# A nanobody against NusB, side chain by side chain

The target was the bacterial transcription antitermination protein NusB: MADDNQSGGQTASKGKAKKDRGLTFRARTTARLGAVQVLYQLMMNPDRQVEAAVRDFLEQPPPVDPDAEQDATLVPPATELLSKIVRGVHAGSEDLDSMIDGQVTGPWNAERIEPLLRCLLRAGAYELLNHSQFDSSLLIKEYMTVTDGFFSEKEPKLVNAVMDRLAKQLRG

The starting binder was a 116-residue nanobody: QVQLVESGGGLVQPRGSLRLSCAASGFTVSNYNMSWYRQAPGKEREMVSTIFRKYGFRNYSDSVKGRFTISRDNAKNTVYLHMNSLKPEDTAVYYCNAETSSEDPWGQGTQVTVSS

A model of the two together, with the target as the first chain:
Amino acid sequence: MADDNQSGGQTASKGKAKKDRGLTFRARTTARLGAVQVLYQLMMNPDRQVEAAVRDFLEQPPPVDPDAEQDATLVPPATELLSKIVRGVHAGSEDLDSMIDGQVTGPWNAERIEPLLRCLLRAGAYELLNHSQFDSSLLIKEYMTVTDGFFSEKEPKLVNAVMDRLAKQLRG
Amino acid sequence: QVQLVESGGGLVQPRGSLRLSCAASGFTVSNYNMSWYRQAPGKEREMVSTIFRKYGFRNYSDSVKGRFTISRDNAKNTVYLHMNSLKPEDTAVYYCNAETSSEDPWGQGTQVTVSS
């Protein structure tokens, strides 16, 4: 049975590698959710230092809800990704807002974008511009997941439209 | 019909603790961002804490960070505010709010008084 020899170490390695990639993927999703929350905290508390806001978030005790659904349970965030998004958006928010506002159309008014939604769009725009290691389709899917963590109604359509337009403009 | 009912307020000594409850009916609390606000006499209503939908990320105003904890019990459809190390400055009427698309329902409020 030649199949056993080819898959012996490969089987164990593939199983571990697949599990590790699954954990890495979820850690990046948590980082994006967390980055949006930290950006919102900075907007609400403009005197707070960026490094302190990131540190305070990462040191928060986990939610205590023993009845929470397992699929709603978050893994610890990818700390470096969270920090890069928060620092990058904070440093360049005016340029990101200009890019976002240029893509707002239809029933939406750029001046009426709710502050939390603004933070989410800034994070998405930042990653499309600066994180070429991630495919645009992956980033759009990720920010739809992030949007679902904060909004349930009309906002997902705006996020999808803005990120799709930015992806076409920025990534070709 | 959507309702929020706050309870658990009262008179407490400085450094004391209280747990406020916000019982919701007509909607599922985990589908919406749920917030506690407070209003002291002569002051504008201010945000105290928010628990965000689905994943339960939590936000706190700087004045309560480290002392207050917001939590959610989905089985009871209830949001809590656990208040520790209470100060006279925490004296206010506390309100629960749900961020819905068509209405932002508020409860009636519960009075918290920290003796000075």

The site on NusB included a helical surface bearing Leu33, Gln37, Tyr40 and Gln41, loop residues from Pro63 to Leu74, and a stretch from Asp148 to Glu153. The nanobody met it mainly through its second complementarity-determining region, CDR2. Numbering is sequential along each chain and follows no antibody scheme.

All structures and binding outcomes here were computed, not measured. In each round, replacements were made in the running best nanobody, and the variant was compared with it.

## CDR2 and its polar neighbours

Round 1 put histidine in place of Lys54, and predicted binding was worse. The lysine had formed a salt bridge with the target's Asp148, whereas histidine only grazed the target's Asp65 and Pro66, and the binder shifted. Histidine is shorter and mostly uncharged at neutral pH, which probably made it a poor partner for the aspartate. Lysine stayed.

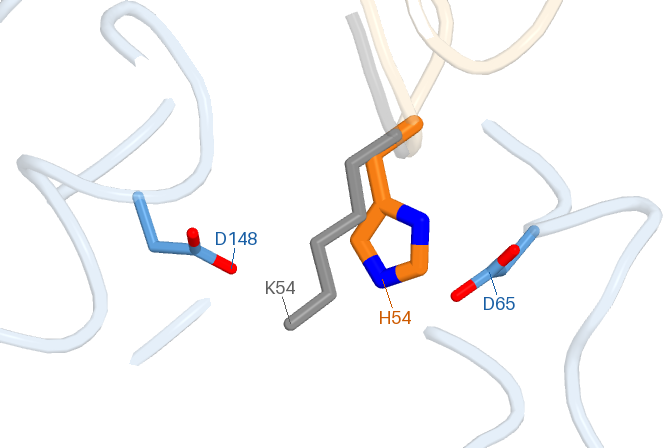
Histidine (orange) in place of Lys54 (gray), with target residues Asp65 and Asp148 (blue). Only one of the repeated predictions is pictured each time, with dashes for its possible hydrogen bonds; only those that persist from model to model count as bonds in the text.

Round 2 put tyrosine in place of Asn59, and this variant was predicted to bind far better. Asparagine had offered a hydrogen bond to the target's Gln41. Tyrosine lay against the target's Tyr40, Gln41 and Met44 and hydrogen-bonded to its Asn45. A broad ring with a polar tip apparently suited this partly greasy, partly polar surface. The variant became the running best.

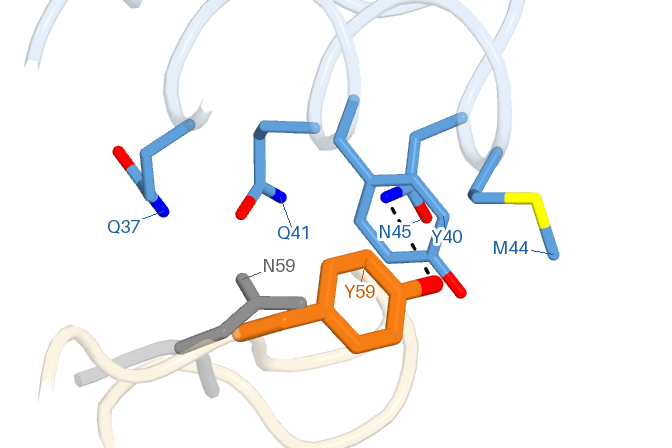
Tyrosine in place of Asn59, with the target's Tyr40, Gln41, Met44 and Asn45.

Round 3 tried alanine in place of Arg58. According to the prediction, it made the binder better at holding the target. Arginine had hydrogen-bonded to the target's Gln37 through its backbone, while alanine made only marginal contact there, and a few packing contacts elsewhere disappeared. The contacts did not explain the gain, though the long side chain seemed dispensable. Ala58 was carried forward alongside Tyr59.

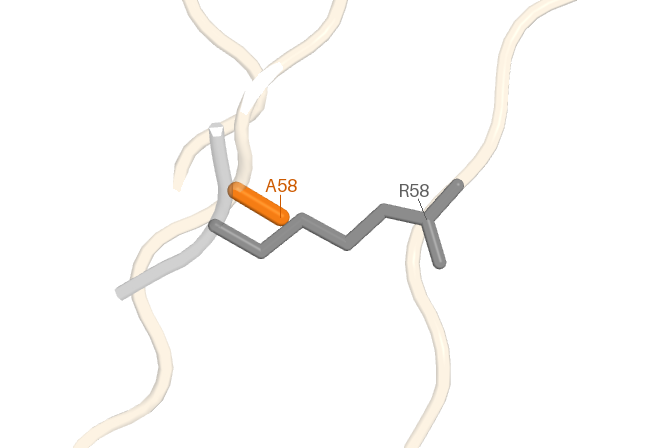
Alanine in place of Arg58, with no target residue near enough to be drawn.

## The patch around the target's Leu33 and Leu74

In round 4, valine in place of Tyr55 badly hurt predicted binding. The tyrosine had rested on the target's Leu33, Ala72, Leu74 and Gly149, and without it no reliable arrangement of the complex emerged. Valine is hydrophobic too, but was probably too short to span this patch.

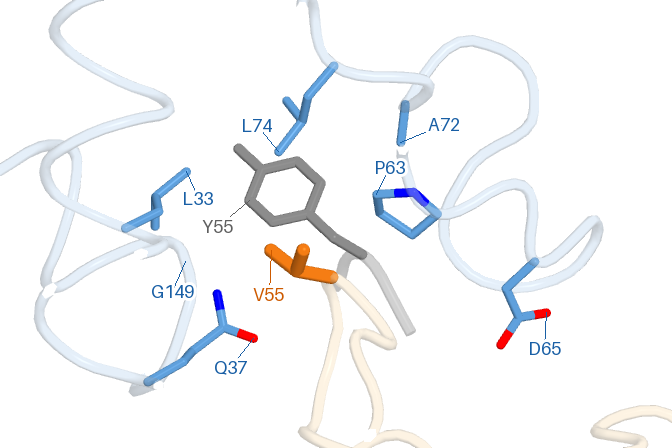
Valine in place of Tyr55, with target residues including Leu33, Ala72, Leu74 and Gly149.

Round 5 put tryptophan in place of the binder's Phe57, and the outcome was a predicted loss of binding. Both rings touched the target's Leu33, Pro63 and Leu74. Tryptophan also reached Thr30, Gly34 and the target's own Phe57, but gave up its Gln37 and Phe150. The larger ring seemed to sit differently, and touching more residues did not make it a better fit.

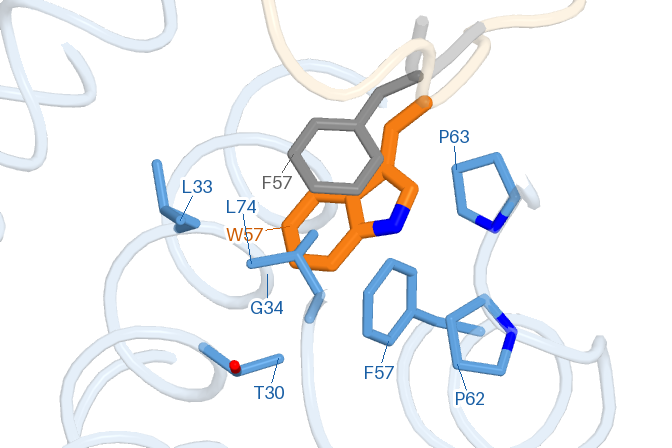
Tryptophan in place of the binder's Phe57, with the target's Thr30, Leu33, Gly34, Phe57, Pro63 and Leu74.

Round 6 combined tryptophan in place of Phe57 with asparagine in place of Tyr59. In predicted binding, this was a step backward from the running best. Tryptophan again missed the target's Phe150, and asparagine touched only its Gln41. Each replacement had been the less favored option in an earlier round, and pairing them brought no rescue.

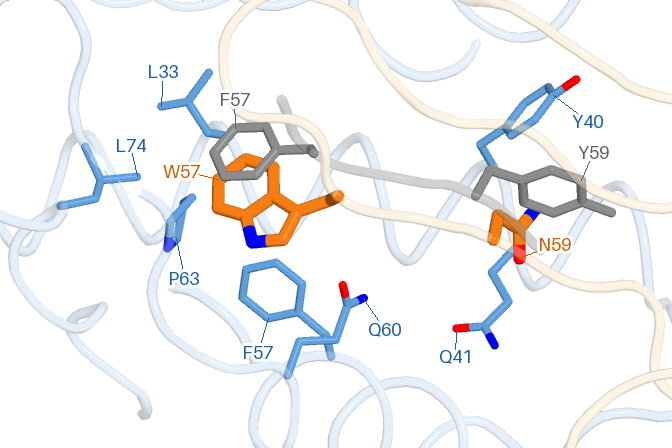
Tryptophan in place of Phe57 and asparagine in place of Tyr59, with target residues including Leu33, Tyr40, Gln41 and Leu74.

Under round 7's replacements, leucine in place of Lys54 and aspartate in place of Tyr55, predicted binding was far worse. The model could not place the binder with confidence. Leucine could not form a salt bridge with the target's Asp148, and aspartate brought a charge to a position that had faced the target's leucines. Either could have been responsible, and the running best stood.

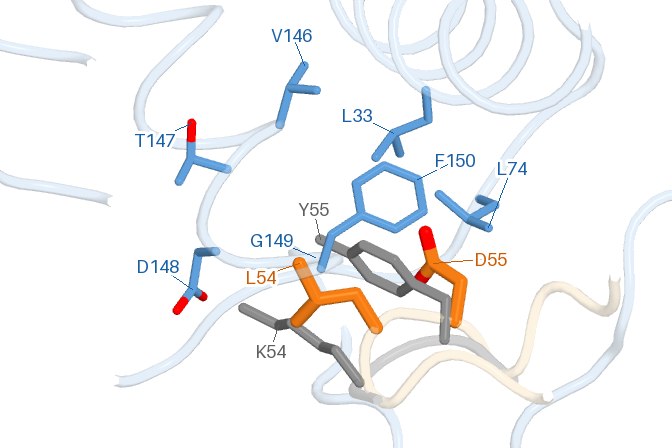
Leucine in place of Lys54 and aspartate in place of Tyr55, laid onto the earlier design's pose, with the target's Leu33, Leu74, Asp148 and Gly149.

## Between the target's Tyr40 and Glu153

Round 8 put asparagine in place of Arg53, giving a variant predicted to bind far worse. Arginine had formed a salt bridge with the target's Asp148, hydrogen-bonded to the backbone of that residue and Phe151, and lain along Phe150 to Ser152. Asparagine kept only the contact with Phe150. It presumably lacked both the reach and the charge to tie this stretch to the binder.

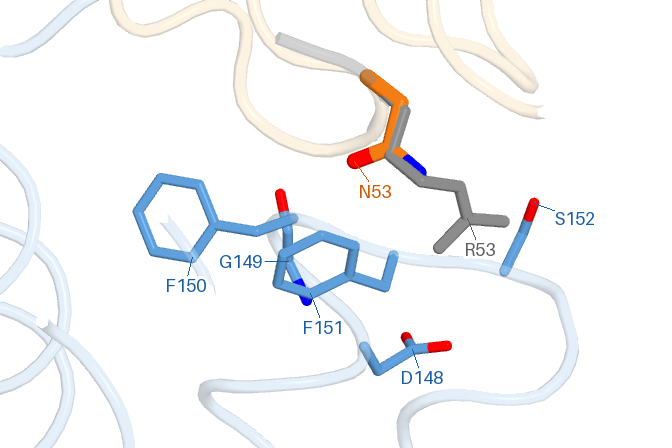
Asparagine in place of Arg53, with the target's Asp148 to Ser152.

Round 9 placed lysine at both Tyr32 and Tyr59. By the prediction, the binder became much worse at holding the target. Tyr32 had only brushed the target's Ser152 and Glu153, and its lysine found no steady partner. Lys59 scarcely reached the target's Tyr40, losing the ring's packing and the hydrogen bond to the target's Asn45, and the binder moved. Position 59 lost more, but the two effects were not separated.

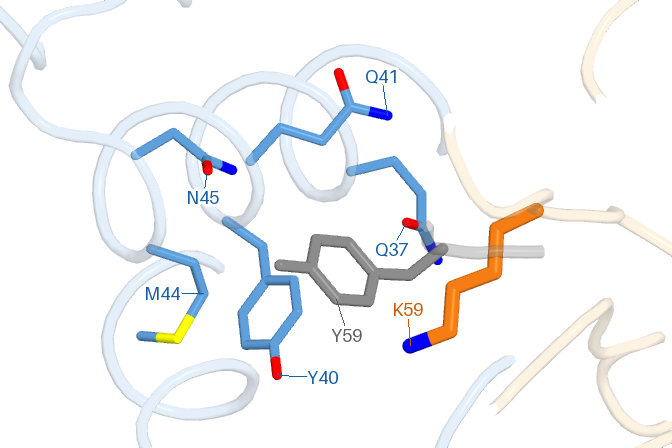
Lysine in place of Tyr59, with the target's Tyr40, Gln41, Met44 and Asn45.

In round 10, leucine in place of Phe52 together with alanine in place of Ser101 sharply hurt predicted binding. No dependable docking was found. Phe52 had nestled against the target's Tyr40, Leu116 and Phe150, while Ser101 in CDR3 had hydrogen-bonded to its Glu153. An aromatic ring and a hydroxyl were removed at once, so neither alone could be blamed.

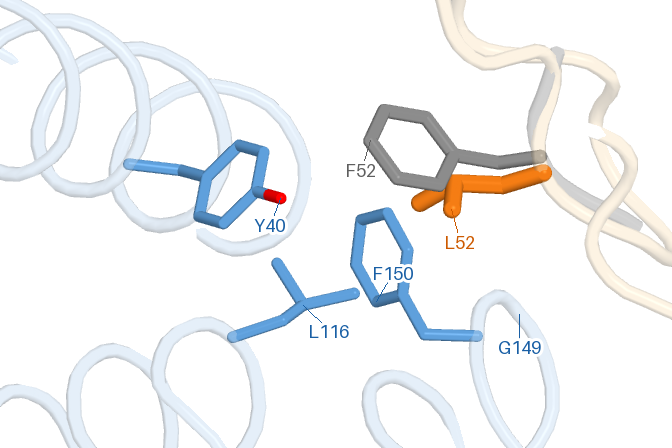
Leucine in place of Phe52, laid onto the earlier design's pose, with the target's Tyr40, Leu116 and Phe150.

Round 11 tried threonine in place of Phe52, and the outcome was a large predicted loss of binding. Threonine still touched the target's Phe150 but no longer its Tyr40 or Leu116, and the binder's Tyr59 lost its hydrogen bond to the target's Asn45. This single replacement suggested that the hydrophobic cluster needed a large ring to fill it.

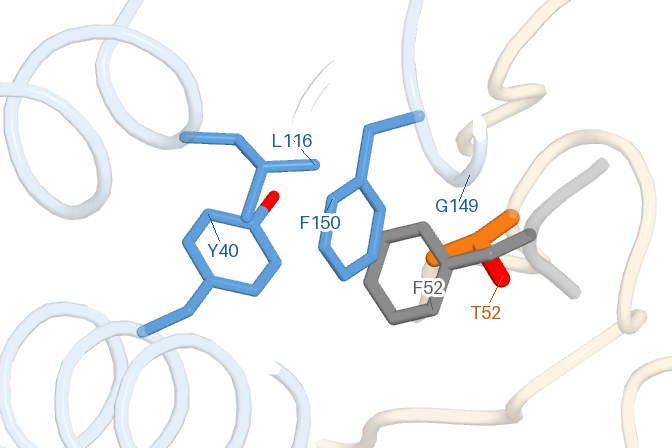
Threonine in place of Phe52, with the target's Tyr40, Leu116 and Phe150.

## The target's acidic residues and the CDRs facing them

Round 12 combined isoleucine in place of Lys54 with arginine in place of Thr100. In predicted binding, it fell far behind the running best, and the binder's position was left uncertain. Isoleucine removed the charge facing the target's Asp148, while arginine added bulk where threonine had just skimmed its Glu153. The result fitted a need for positive charge at position 54 without isolating it.

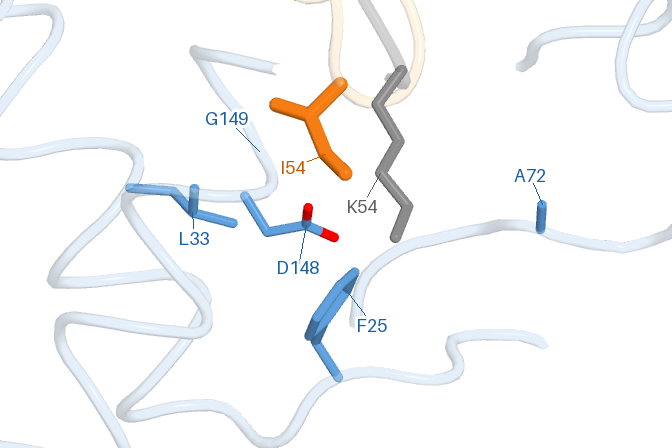
Isoleucine in place of Lys54, with target residues including Asp148 and Gly149.

Under round 13's replacements, arginine in place of Lys54 and asparagine in place of Glu99, predicted binding was better. Arginine preserved the salt bridge to the target's Asp148 and the contact with its Gly149. Glu99 had sat near the target's Glu114, a like charge, whereas the neutral asparagine made no lasting contact. The binder's Tyr32 also settled against the target's Glu153. Relief of repulsion, arginine's broader charged group, or both might have helped. The pair entered the running best.

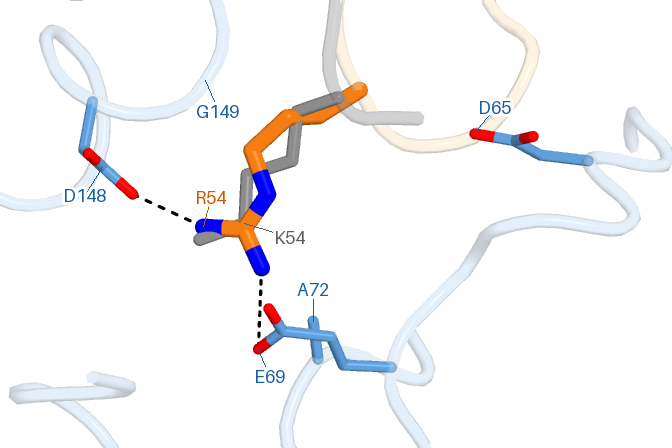
Arginine in place of Lys54, with the target's Asp65, Glu69, Asp148 and Gly149.

Round 14 put alanine in place of Asn31 and valine in place of Tyr59, and the variant was predicted to bind far worse. Position 31 kept its backbone hydrogen bond to the target's Ser152. Valine touched the target's Tyr40 and Gln41 but lost Met44 and the bond to Asn45. The smaller side chain at 59 was therefore the likelier cause, though it was not tested alone.

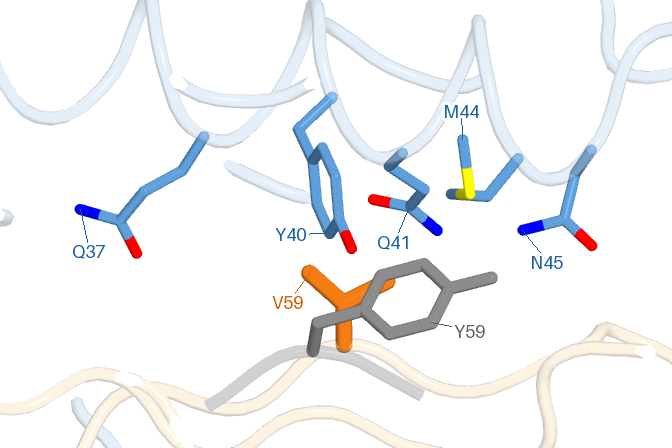
Valine in place of Tyr59, with the target's Tyr40, Gln41, Met44 and Asn45.

Round 15 tried tryptophan in place of Asn33. According to the prediction, it left the binder much worse at holding the target. Asparagine had hydrogen-bonded to the backbone of the target's Phe150. Tryptophan traded that bond for packing against the target's Tyr40, Leu116 and Phe151, and the binder's Phe57 lost contact with Phe150. The bulky ring may have crowded a cluster already occupied by the binder's Phe52.

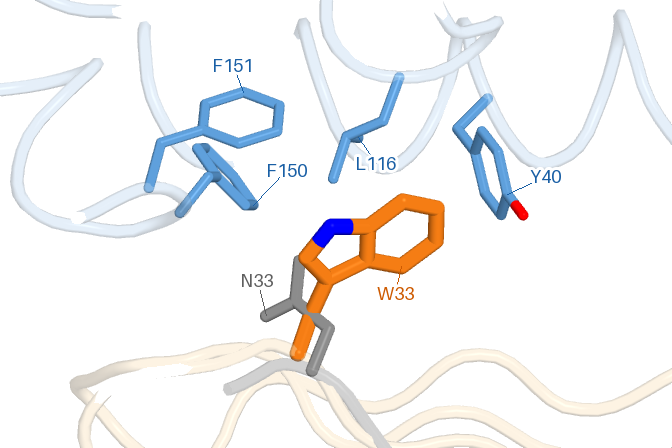
Tryptophan in place of Asn33, with the target's Tyr40, Leu116, Phe150 and Phe151.

In round 16, glutamine in place of Arg54 severely hurt predicted binding. The model no longer gave a trustworthy complex. Glutamine is fairly long and polar, but cannot form a salt bridge with the target's Asp148. Like the earlier histidine, it pointed to positive charge as the property that mattered here.

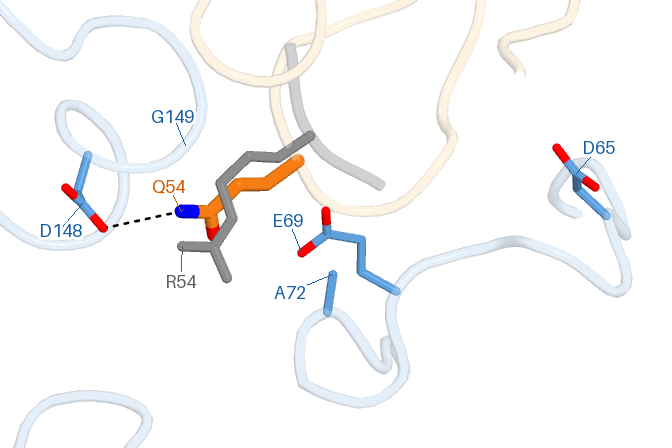
Glutamine in place of Arg54, with the target's Asp65, Glu69, Asp148 and Gly149.

Round 17 put phenylalanine in place of Tyr55 and asparagine in place of Tyr59, and the outcome was a large predicted loss of binding. Phenylalanine kept the contacts with the target's Leu33, Ala72 and Leu74 and added its Phe25. Asparagine touched the target's Tyr40, Gln41 and Met44 but did not bond to Asn45, and the binder's Arg53 lost its salt bridge to the target's Asp148. Since round 2 had strongly favored tyrosine over asparagine at 59, the value of Tyr55's hydroxyl remained unsettled.

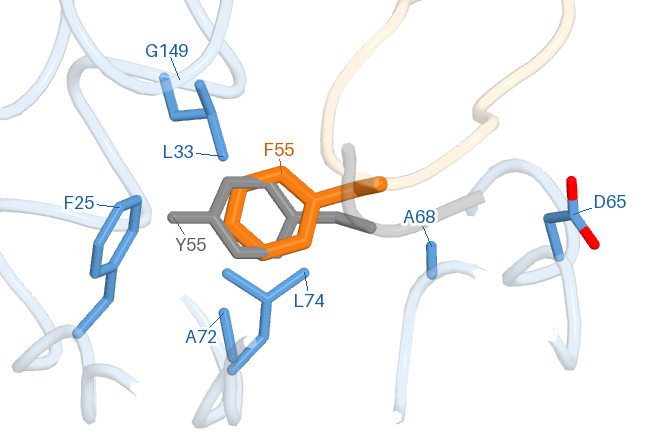
Phenylalanine in place of Tyr55, with target residues including Phe25, Leu33, Ala72 and Leu74.

## The whole interface

The best design overall came from round 13 and carried Arg54, Ala58, Tyr59 and Asn99. Its interface was modelled with confidence, and it was predicted to bind far better than the starting nanobody.

Its sequence was: QVQLVESGGGLVQPRGSLRLSCAASGFTVSNYNMSWYRQAPGKEREMVSTIFRRYGFAYYSDSVKGRFTISRDNAKNTVYLHMNSLKPEDTAVYYCNANTSSEDPWGQGTQVTVSS

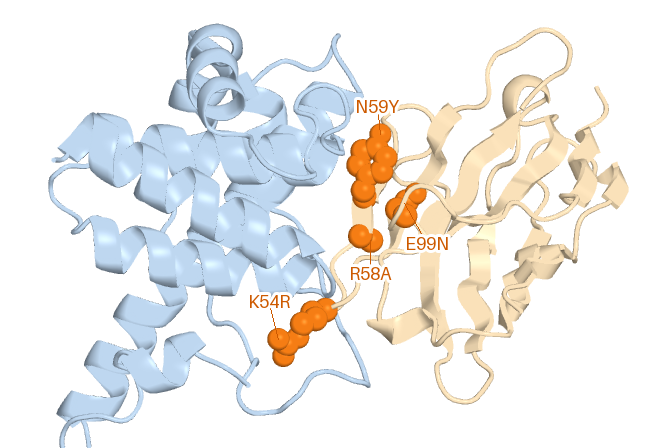
The final complex, with the target in pale blue, the binder in pale orange and the side chains that differ from the start as orange spheres.

The predictions favored a CDR2 that combined aromatic packing with positive charge. The binder's Phe52 filled the target's Tyr40, Leu116 and Phe150 cluster, while its Tyr55 and Phe57 covered the target's Leu33 and Leu74. Tyrosine at binder position 59, the largest isolated gain, lay across the target's Tyr40, Gln41 and Met44 and bonded to Asn45. Facing the target's Asp148, the models preferred arginine at 53 and arginine or lysine at 54. They also favored a small polar residue at 33 to meet the target's backbone, alanine over arginine at 58 and, less certainly, a neutral residue at 99.

By the same predictions, a binder for this site should avoid small side chains at 52, 55 and 59, uncharged ones at 53 and 54, and the extra bulk of tryptophan at 33 or 57.